# Fitting a nanobody to an anti-sigma factor antagonist

A surface that mixes charged and nonpolar groups poses a double problem: a binder must cover the nonpolar parts while compensating every charge it takes away from water. The site on this target, a bacterial anti-sigma factor antagonist, is such a surface, with acidic and basic side chains among the tyrosines and aliphatic residues of several helices and a loop.

Target sequence: MAAKSGIKIKVKKKGEISIVEIDGAIKSGMEFDLADELESCMHEAKVPKIIVDMKKVPFINSAALGILLNIYKEIERRNGRFGLCAISSDVDHLLEITKLGSVFDIYKNQDDALDSIAD

Starting nanobody: EVQLVESGGGLVQPGRSLTLSCAASGFVFHHANLGWYRQAPGKQRELVAAIILGGPKYADSVKGRFTISRDNAKNSIYLQMNSLRPEDTALYYCARIKILFPGEERHYWGQGTQVTVSS

Co-folded model of the target and the binder:
Amino acid sequence: MAAKSGIKIKVKKKGEISIVEIDGAIKSGMEFDLADELESCMHEAKVPKIIVDMKKVPFINSAALGILLNIYKEIERRNGRFGLCAISSDVDHLLEITKLGSVFDIYKNQDDALDSIAD
Amino acid sequence: EVQLVESGGGLVQPGRSLTLSCAASGFVFHHANLGWYRQAPGKQRELVAAIILGGPKYADSVKGRFTISRDNAKNSIYLQMNSLRPEDTALYYCARIKILFPGEERHYWGQGTQVTVSS
């Protein structure tokens, strides 16, 4: 069975927290699949709590960063929590040069994110 | 667990120096904006010094006397306080500063460390 040419998105639940695991480089056009999945998770609860695990994301484009920022802002308006974890060095560098790293809650791994968000 | 742990406070005579330390854990440190705030009894908590994009920022009352620094390898920030005055007496808090929108800040506070400047 051939692998998808795009990204794979798997959603897990832990209590009220949605853990969104992304596998693959987020290239042009794939940001819409990401947006659809995150918006679905966000609308599942009045006070959404979402962790995006980027362990298997070697690259993300600027459009996808914009989508993450928009989701983050809406979740904050709903008094929810939104975190990124396990970002690669290339993604970390992109966050540094775009100056978006200080906006997001960024964790080493899922456990650290869960410890912060599950409070 | 996200933690900010201050240390280095104490009782000192006017004109002397102290160094405060803040050790952070549970989040990716090098992207975070961090700073020192203080609160004297009966007063509002006020910014003392911060490391944000664009470099360090200081309250006017401490410029030239206090220096904030950051050590990403130790996940720590420091406040070197020179030429201490009785009016510097306060509970000093380490804070993570998140800027959500222009003019809108959220703070995550440590427990605080007491600095008392008295003869």
């Amino acid at each position: 069975m051939a692998a998808k040419s795009g990204i794979k998105i798997k959603v897990k639940k832990k209590g009220e927290i949605s853990i969104v695991e992304i596998d693959g480089a987020i290239k042009s056009g794939m940001e819409f699949d990401l947006a659809d999945e995150l918006e679905s998770c966000m609308h599942e609860a009045k006070v959404p709590k979402i962790i995006v695990d980027m362990k298997k994301v070697p690259f993300i484009n600027s459009a996808a960063l914009g989508i993450l920022l928009n989701i983050y802002k809406e979740i904050e308006r709903r008094n929810g929590r939104f975190g990124l974890c396990a970002i690669s060095s290339d993604v970390d560098h992109l966050l540094e040069i775009t100056k978006l790293g200080s906006v997001f809650d960024i964790y080493k791994n899922q456990d650290d994110a869960l410890d912060s968000i599950a409070d | 667990e996200v933690q900010l742990v201050e240390s280095g406070g104490g009782l000192v005579q006017p004109g002397r120096s102290l160094t405060l330390s803040c050790a952070a854990s549970g989040f990716v440190f090098h992207h975070a904006n961090l700073g020192w705030y203080r609160q004297a009894p009966g007063k509002q908590r006020e910014l003392v010094a911060a490391i944000i994009l664009g470099g360090p920022k200081y309250a006017d009352s401490v410029k030239g006397r206090f220096t904030i620094s950051r050590d990403n390898a130790k996940n720590s920030i420091y406040l070197q306080m020179n030429s201490l005055r009785p009016e510097d007496t306060a509970l000093y808090y380490c804070a993570r500063i998140k800027i959500l929108f222009p003019g809108e800040e959220r703070h995550y506070w440590g427990q605080g460390t007491q600095v008392t400047v008295s003869s």

All structures and binding changes described here are computational predictions, not measurements. Numbering runs sequentially along each chain and follows no antibody scheme.

Initially, the binder's CDR1 lies against target Ile106, Tyr107 and the helix bearing Asp92, while CDR2 meets target Lys99. CDR3 reaches target Asp105 and the helix bearing Tyr72, Lys73 and Glu76. Each trial alters the template, meaning the best design so far, and is judged against it.

## Trial 1: L100M

The L100M variant's engagement with the target is predicted to fade. Binder Leu100, in CDR3, rests against target Tyr72 and Glu76, whereas the methionine variant cannot be placed reliably. Branched leucine may hold this loop better than flexible methionine in the present setting, but there are no dependable new contacts to confirm it. The template is unchanged.

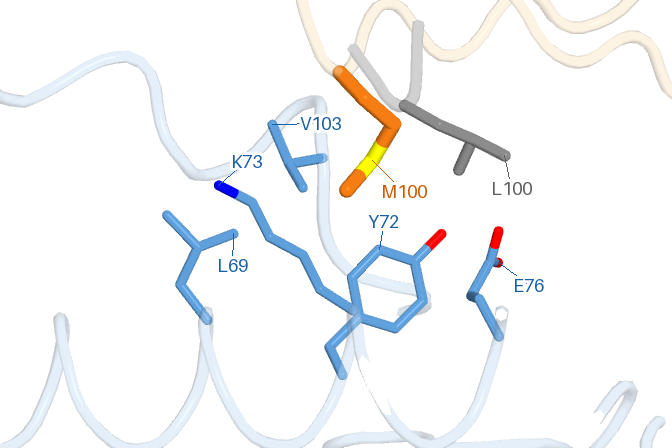
L100M is shown with the old side chain in gray, the new one in orange, and target Leu69, Tyr72, Lys73, Glu76 and Val103 in blue. These views use one predicted model apiece and draw its polar contacts as dashes; the text counts only contacts that most of the models share.

## Trial 2: L53N

For the L53N variant, computed binding is stronger than the template's. Binder Leu53, in CDR2, leans on target Lys99; asparagine leaves that contact and just grazes target Ser102. An amide may suit these polar surroundings better than a hydrocarbon, though so light a contact explains little. L53N is carried forward.

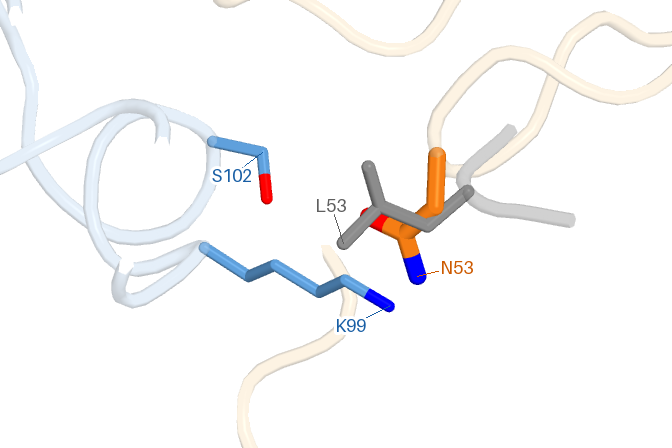
L53N is shown with target Lys99 and Ser102.

## Trial 3: L100F/F101L

Carrying L100F/F101L, the binder is expected to attach far less firmly. In the template, binder Leu100 meets target Tyr72, and binder Phe101 meets target Lys73. With the two exchanged, no convincing arrangement emerges. Since composition is unchanged, the placement of each shape appears to matter beyond hydrophobicity alone. Neither swap is kept.

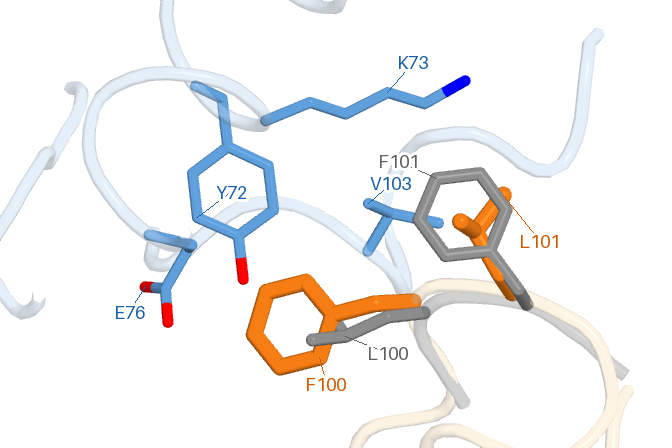
L100F/F101L is laid onto the template's pose beside target Tyr72, Lys73, Glu76 and Val103.

## Trial 4: G26N/H30Y

The G26N/H30Y variant's modelled engagement weakens. In CDR1, binder Gly26 only skims target Tyr107 and Asp112, and its replacement settles against target Ser116. Binder His30 hydrogen-bonds to target Asp92, but tyrosine finds no lasting partner. Losing that bond may outweigh the contacts gained here and elsewhere, although the swaps are not tested separately. The template stands.

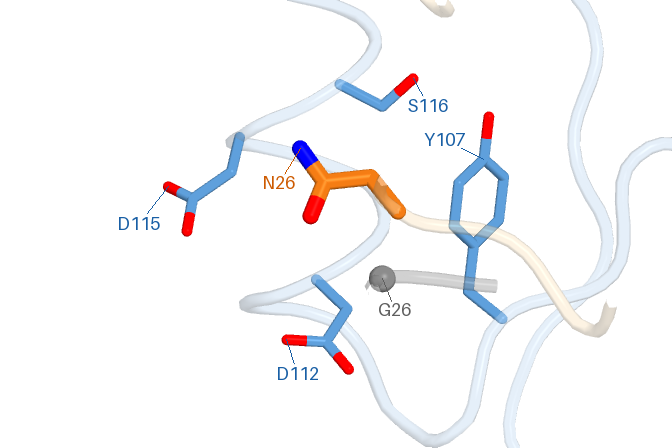
G26N is shown with target Tyr107, Asp112, Asp115 and Ser116.

## Trial 5: F27V/Y108D

For F27V/Y108D, predicted binding is weaker than the template's. Binder Phe27 brushes target Ile106 and Tyr107, and valine sits against the latter. Binder Tyr108 lightly touches target Asp105, whereas aspartate makes no stable contact. Repulsion between the carboxylates is one possible cost, but neither swap can be singled out. Despite new backbone hydrogen bonding between binder Glu1 and target Ser116, the pair is dropped.

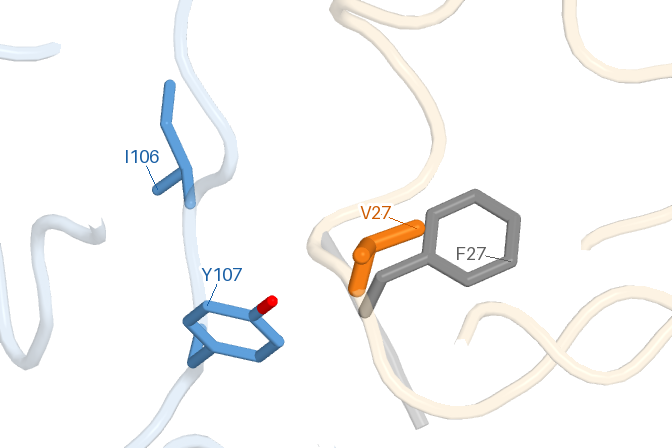
F27V is shown with target Ile106 and Tyr107.

## Trial 6: V28T/E104R

With V28T/E104R, the binder is predicted to hold far less firmly. Binder Val28 forms a backbone-to-backbone hydrogen bond with target Ile106 and nestles against it and Tyr107, while binder Glu104 has no regular partner. The variant's position on the target is uncertain. Threonine brings a hydroxyl to a largely nonpolar contact, but this pair cannot show which swap is costly. Both are set aside.

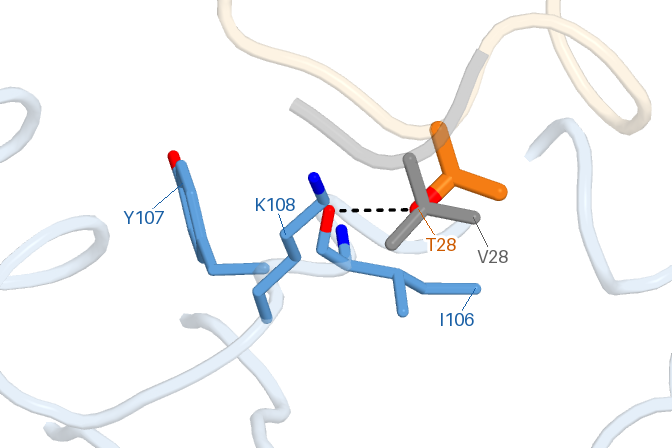
V28T is shown with target Ile106, Tyr107 and Lys108.

## Trial 7: E104R

The E104R variant's computed engagement falls sharply. Although binder Glu104 makes no persistent target contact, reversing its charge leaves no trustworthy bound arrangement. The contacts do not explain this; altered CDR3 shape or longer-range electrostatics might. Because E104R alone suffices for a large loss, the effect of V28T remains unknown. The template keeps Glu104.

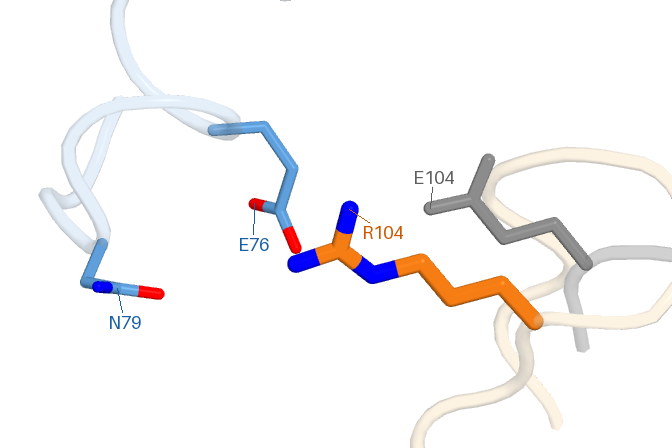
E104R is shown with target Glu76 and Asn79.

## Trial 8: P102S

For P102S, modelled binding is stronger than the template's. Binder Pro102 has no settled contact, and serine only brushes target Glu76, but its neighbors rearrange. Binder Phe101 now also lies against target Tyr72 and Glu76, hydrogen-bonding to the latter through its backbone.

In exchange, binder Leu100 leaves target Tyr72, binder Arg96 loses its hydrogen bond to the target's Phe104 backbone, and binder Arg106 loses its salt bridge with target Glu76. Removing proline's backbone constraint plausibly lets the loop seat its aromatic ring better. P102S joins L53N in the template.

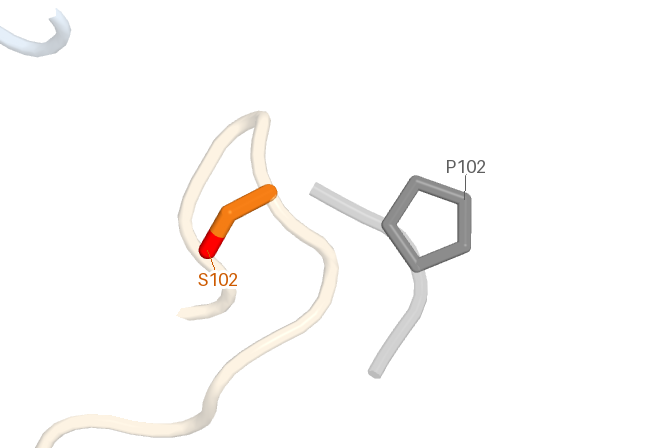
P102S is shown with the old binder laid onto the new pose and no target residue close enough to draw.

## Trial 9: K98I

Carrying K98I, the binder is expected to attach much less firmly. Binder Lys98 forms a salt bridge with target Asp105, lies along target Tyr72, and hydrogen-bonds to that tyrosine and the target's Val103 backbone. Isoleucine merely grazes target Tyr72 and Asp105. It lacks lysine's reach and ammonium group, and new contacts elsewhere apparently cannot compensate. The template retains Lys98.

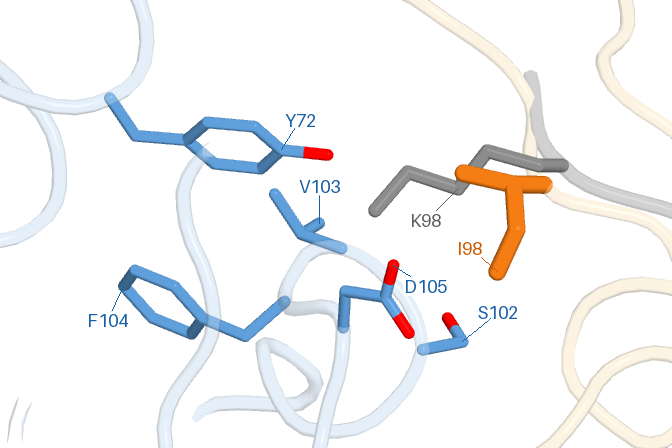
K98I is shown with target Tyr72, Ser102, Val103, Phe104 and Asp105.

## Trial 10: F101D

The F101D variant's predicted engagement drops steeply. Binder Phe101 covers target Tyr72, Lys73, Glu76 and Val103; aspartate keeps only Lys73. Binder Lys98 also loses its hydrogen bond to target Tyr72. The likely costs are lost nonpolar surface and a negative charge brought near target Glu76. The swap is discarded.

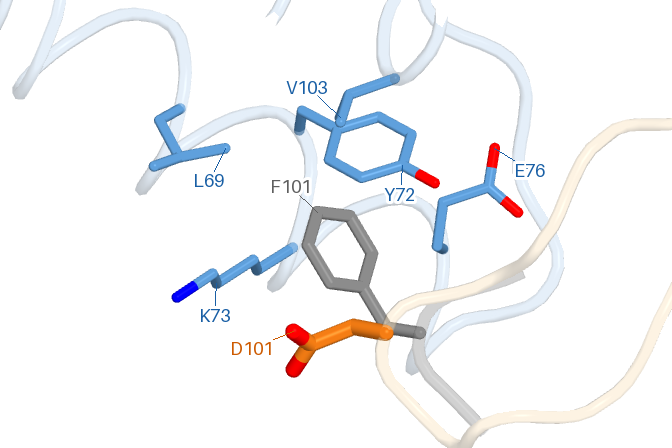
F101D is shown with target Leu69, Tyr72, Lys73, Glu76 and Val103.

## Trial 11: L100H/S102N

For L100H/S102N, computed binding is far weaker than the template's. Binder Leu100 rests on target Glu76, which binder Ser102 just reaches, but the variant has no well-defined placement. Polar histidine may replace leucine poorly, or the larger asparagine may disturb the loop; the pair does not distinguish these possibilities. The template is unchanged.

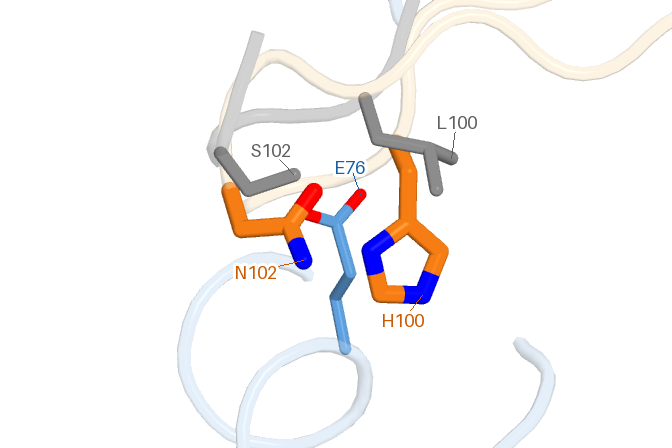
L100H/S102N is laid onto the template's pose beside target Glu76.

## Trial 12: L100H/F101H

With L100H/F101H, the binder is predicted to attach far less firmly. Binder Leu100 and Phe101 together cover the target helix around Glu76, and with both replaced, no reliable complex emerges. Histidine is aromatic but much more polar than either, so the loop probably loses a useful hydrophobic face. L100H appears in both this trial and the previous one, but neither isolates it. Both swaps are dropped.

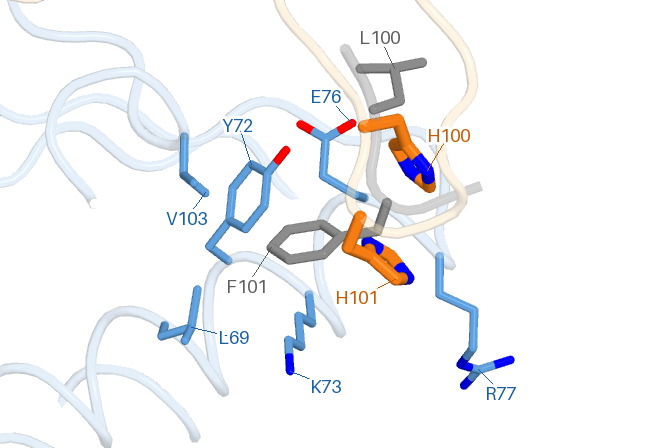
L100H/F101H is shown with target Leu69, Tyr72, Lys73, Glu76, Arg77 and Val103.

## Trial 13: F101V

The F101V variant's modelled engagement fades greatly. Valine preserves the contacts with target Tyr72 and Glu76, including the backbone hydrogen bond, but misses target Lys73 and Val103. Binder Lys98 again loses its hydrogen bond to target Tyr72. Nonpolar character alone thus seems insufficient: phenylalanine's broad ring may both span the patch and support the neighboring polar contact. The template keeps Phe101.

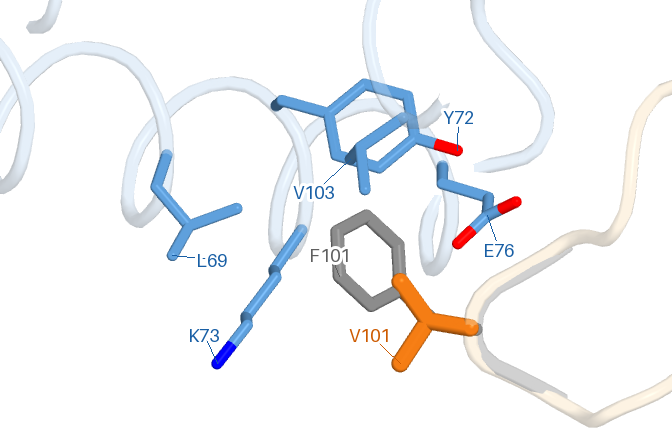
F101V is shown with target Leu69, Tyr72, Lys73, Glu76 and Val103.

## Trial 14: F101W/R106Y

For F101W/R106Y, predicted binding is far below the template's. Tryptophan keeps the contact with target Lys73 and the backbone hydrogen bond to target Glu76, but no longer lies against target Tyr72, Glu76 or Val103. Replacing binder Arg106 removes a positive charge near target Arg81, although tyrosine gains no partner. An oversized ring at position 101 is a reasonable inference, but R106Y may contribute. Neither swap is kept.

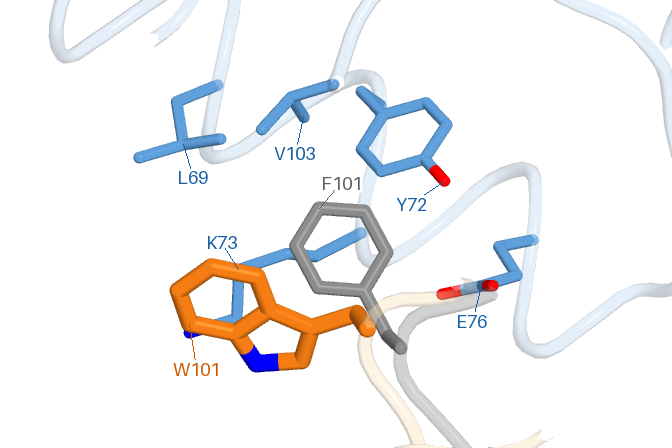
F101W is shown with target Leu69, Tyr72, Lys73, Glu76 and Val103.

## Trial 15: L34M/L100M

Carrying L34M/L100M, the binder is expected to attach more firmly. Binder position 34, in CDR1, has no sustained target contact with either side chain, and binder Met100 rests on target Glu76 as leucine does. These contacts leave the gain unexplained. L100M alone is unfavorable in Trial 1, so the difference may lie in L34M, the intervening swaps, or their combination. Both methionines enter the template.

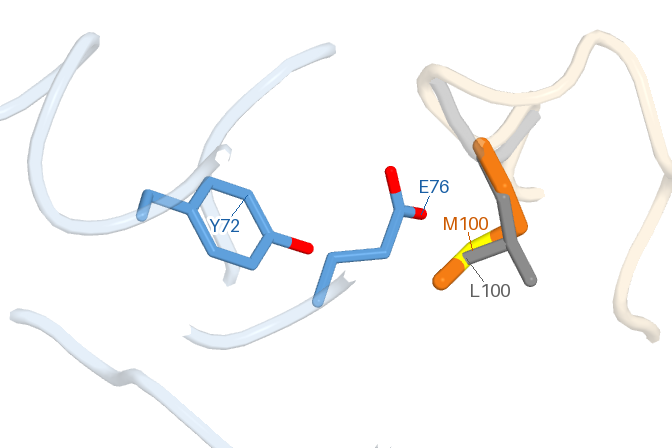
L100M is shown with target Tyr72 and Glu76.

## Trial 16: N53D/K98I

The N53D/K98I variant's computed engagement declines sharply. Binder Asn53 by now hydrogen-bonds to target Ser102, and aspartate preserves that bond. Isoleucine again forfeits the salt bridge with target Asp105 and the hydrogen bonds to target Tyr72 and Val103. Trial 9 suggests that K98I is enough to account for the loss, leaving the effect of N53D unresolved. The template stands.

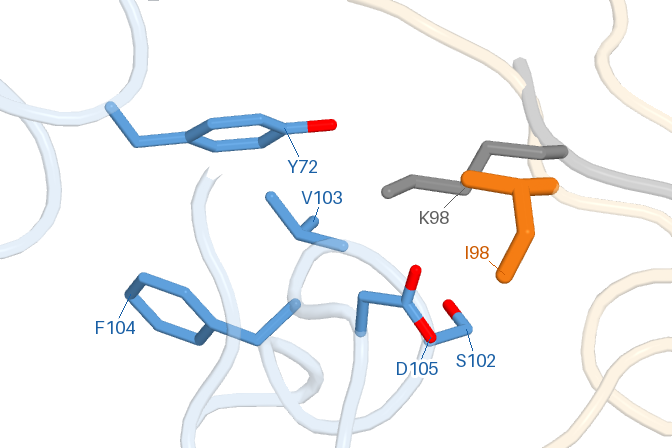
K98I is shown with target Tyr72, Ser102, Val103, Phe104 and Asp105.

## Trial 17: V28G

For V28G, modelled binding is weaker than the template's. Valine's backbone pairing with target Ile106 and its packing against Ile106 and Tyr107 give way to a backbone hydrogen bond with target Tyr107. The binder shifts, gaining hydrogen bonds to target Ser116 while its His31 loses packing against target Asp92 and Leu95. Valine probably keeps CDR1 in register, which flexible glycine cannot. The swap is not kept.

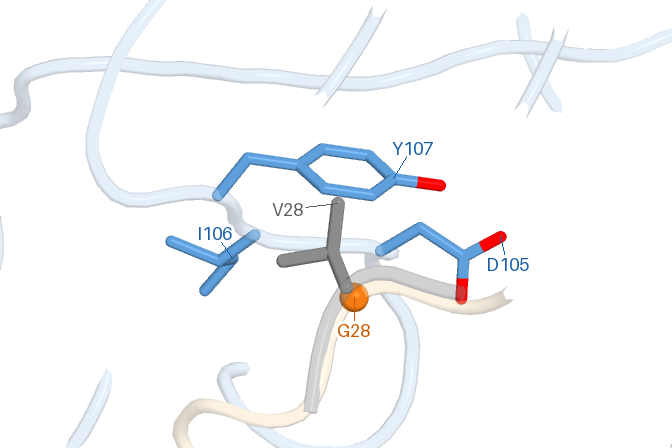
V28G is shown with the old binder laid onto the new pose beside target Asp105, Ile106 and Tyr107.

## What the target wants from a binder

The best design overall carries L34M/L53N/L100M/P102S. It is predicted to bind far better than the start, with a confidently modelled interface.

Final nanobody: EVQLVESGGGLVQPGRSLTLSCAASGFVFHHANMGWYRQAPGKQRELVAAIINGGPKYADSVKGRFTISRDNAKNSIYLQMNSLRPEDTALYYCARIKIMFSGEERHYWGQGTQVTVSS

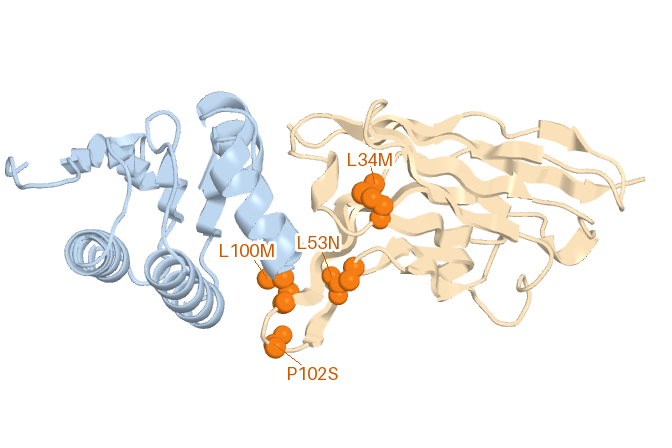
The whole final complex is shown with the target in pale blue, the binder in pale orange, and side chains that differ from the start as orange spheres.

In the binder's CDR3, the predictions favor a long, positive hydrogen-bond donor near a nonpolar ring. Lys98 links target Asp105, Tyr72 and the Val103 backbone, while Phe101 spans target Leu69, Tyr72, Lys73, Glu76 and Val103. Beside them, serine is preferred to proline at 102, and position 100 accepts leucine or methionine depending on the surrounding sequence.

In CDR1, the favored designs keep Val28 against target Ile106 and Tyr107, Phe27 on that same tyrosine, and His30 and His31 hydrogen-bonded to target Asp92. Of these binder residues, only Val28 is tested alone. In CDR2, polar Asn53, which comes to bond with target Ser102, is preferred to leucine.

The predictions disfavor isoleucine at binder position 98, a small or acidic residue at 101, and glycine at 28. Histidine at 100 or 101 and tryptophan at 101 look unpromising, though only from paired swaps. They also argue against arginine in place of binder Glu104, a residue that appears to matter even without a lasting contact with the target.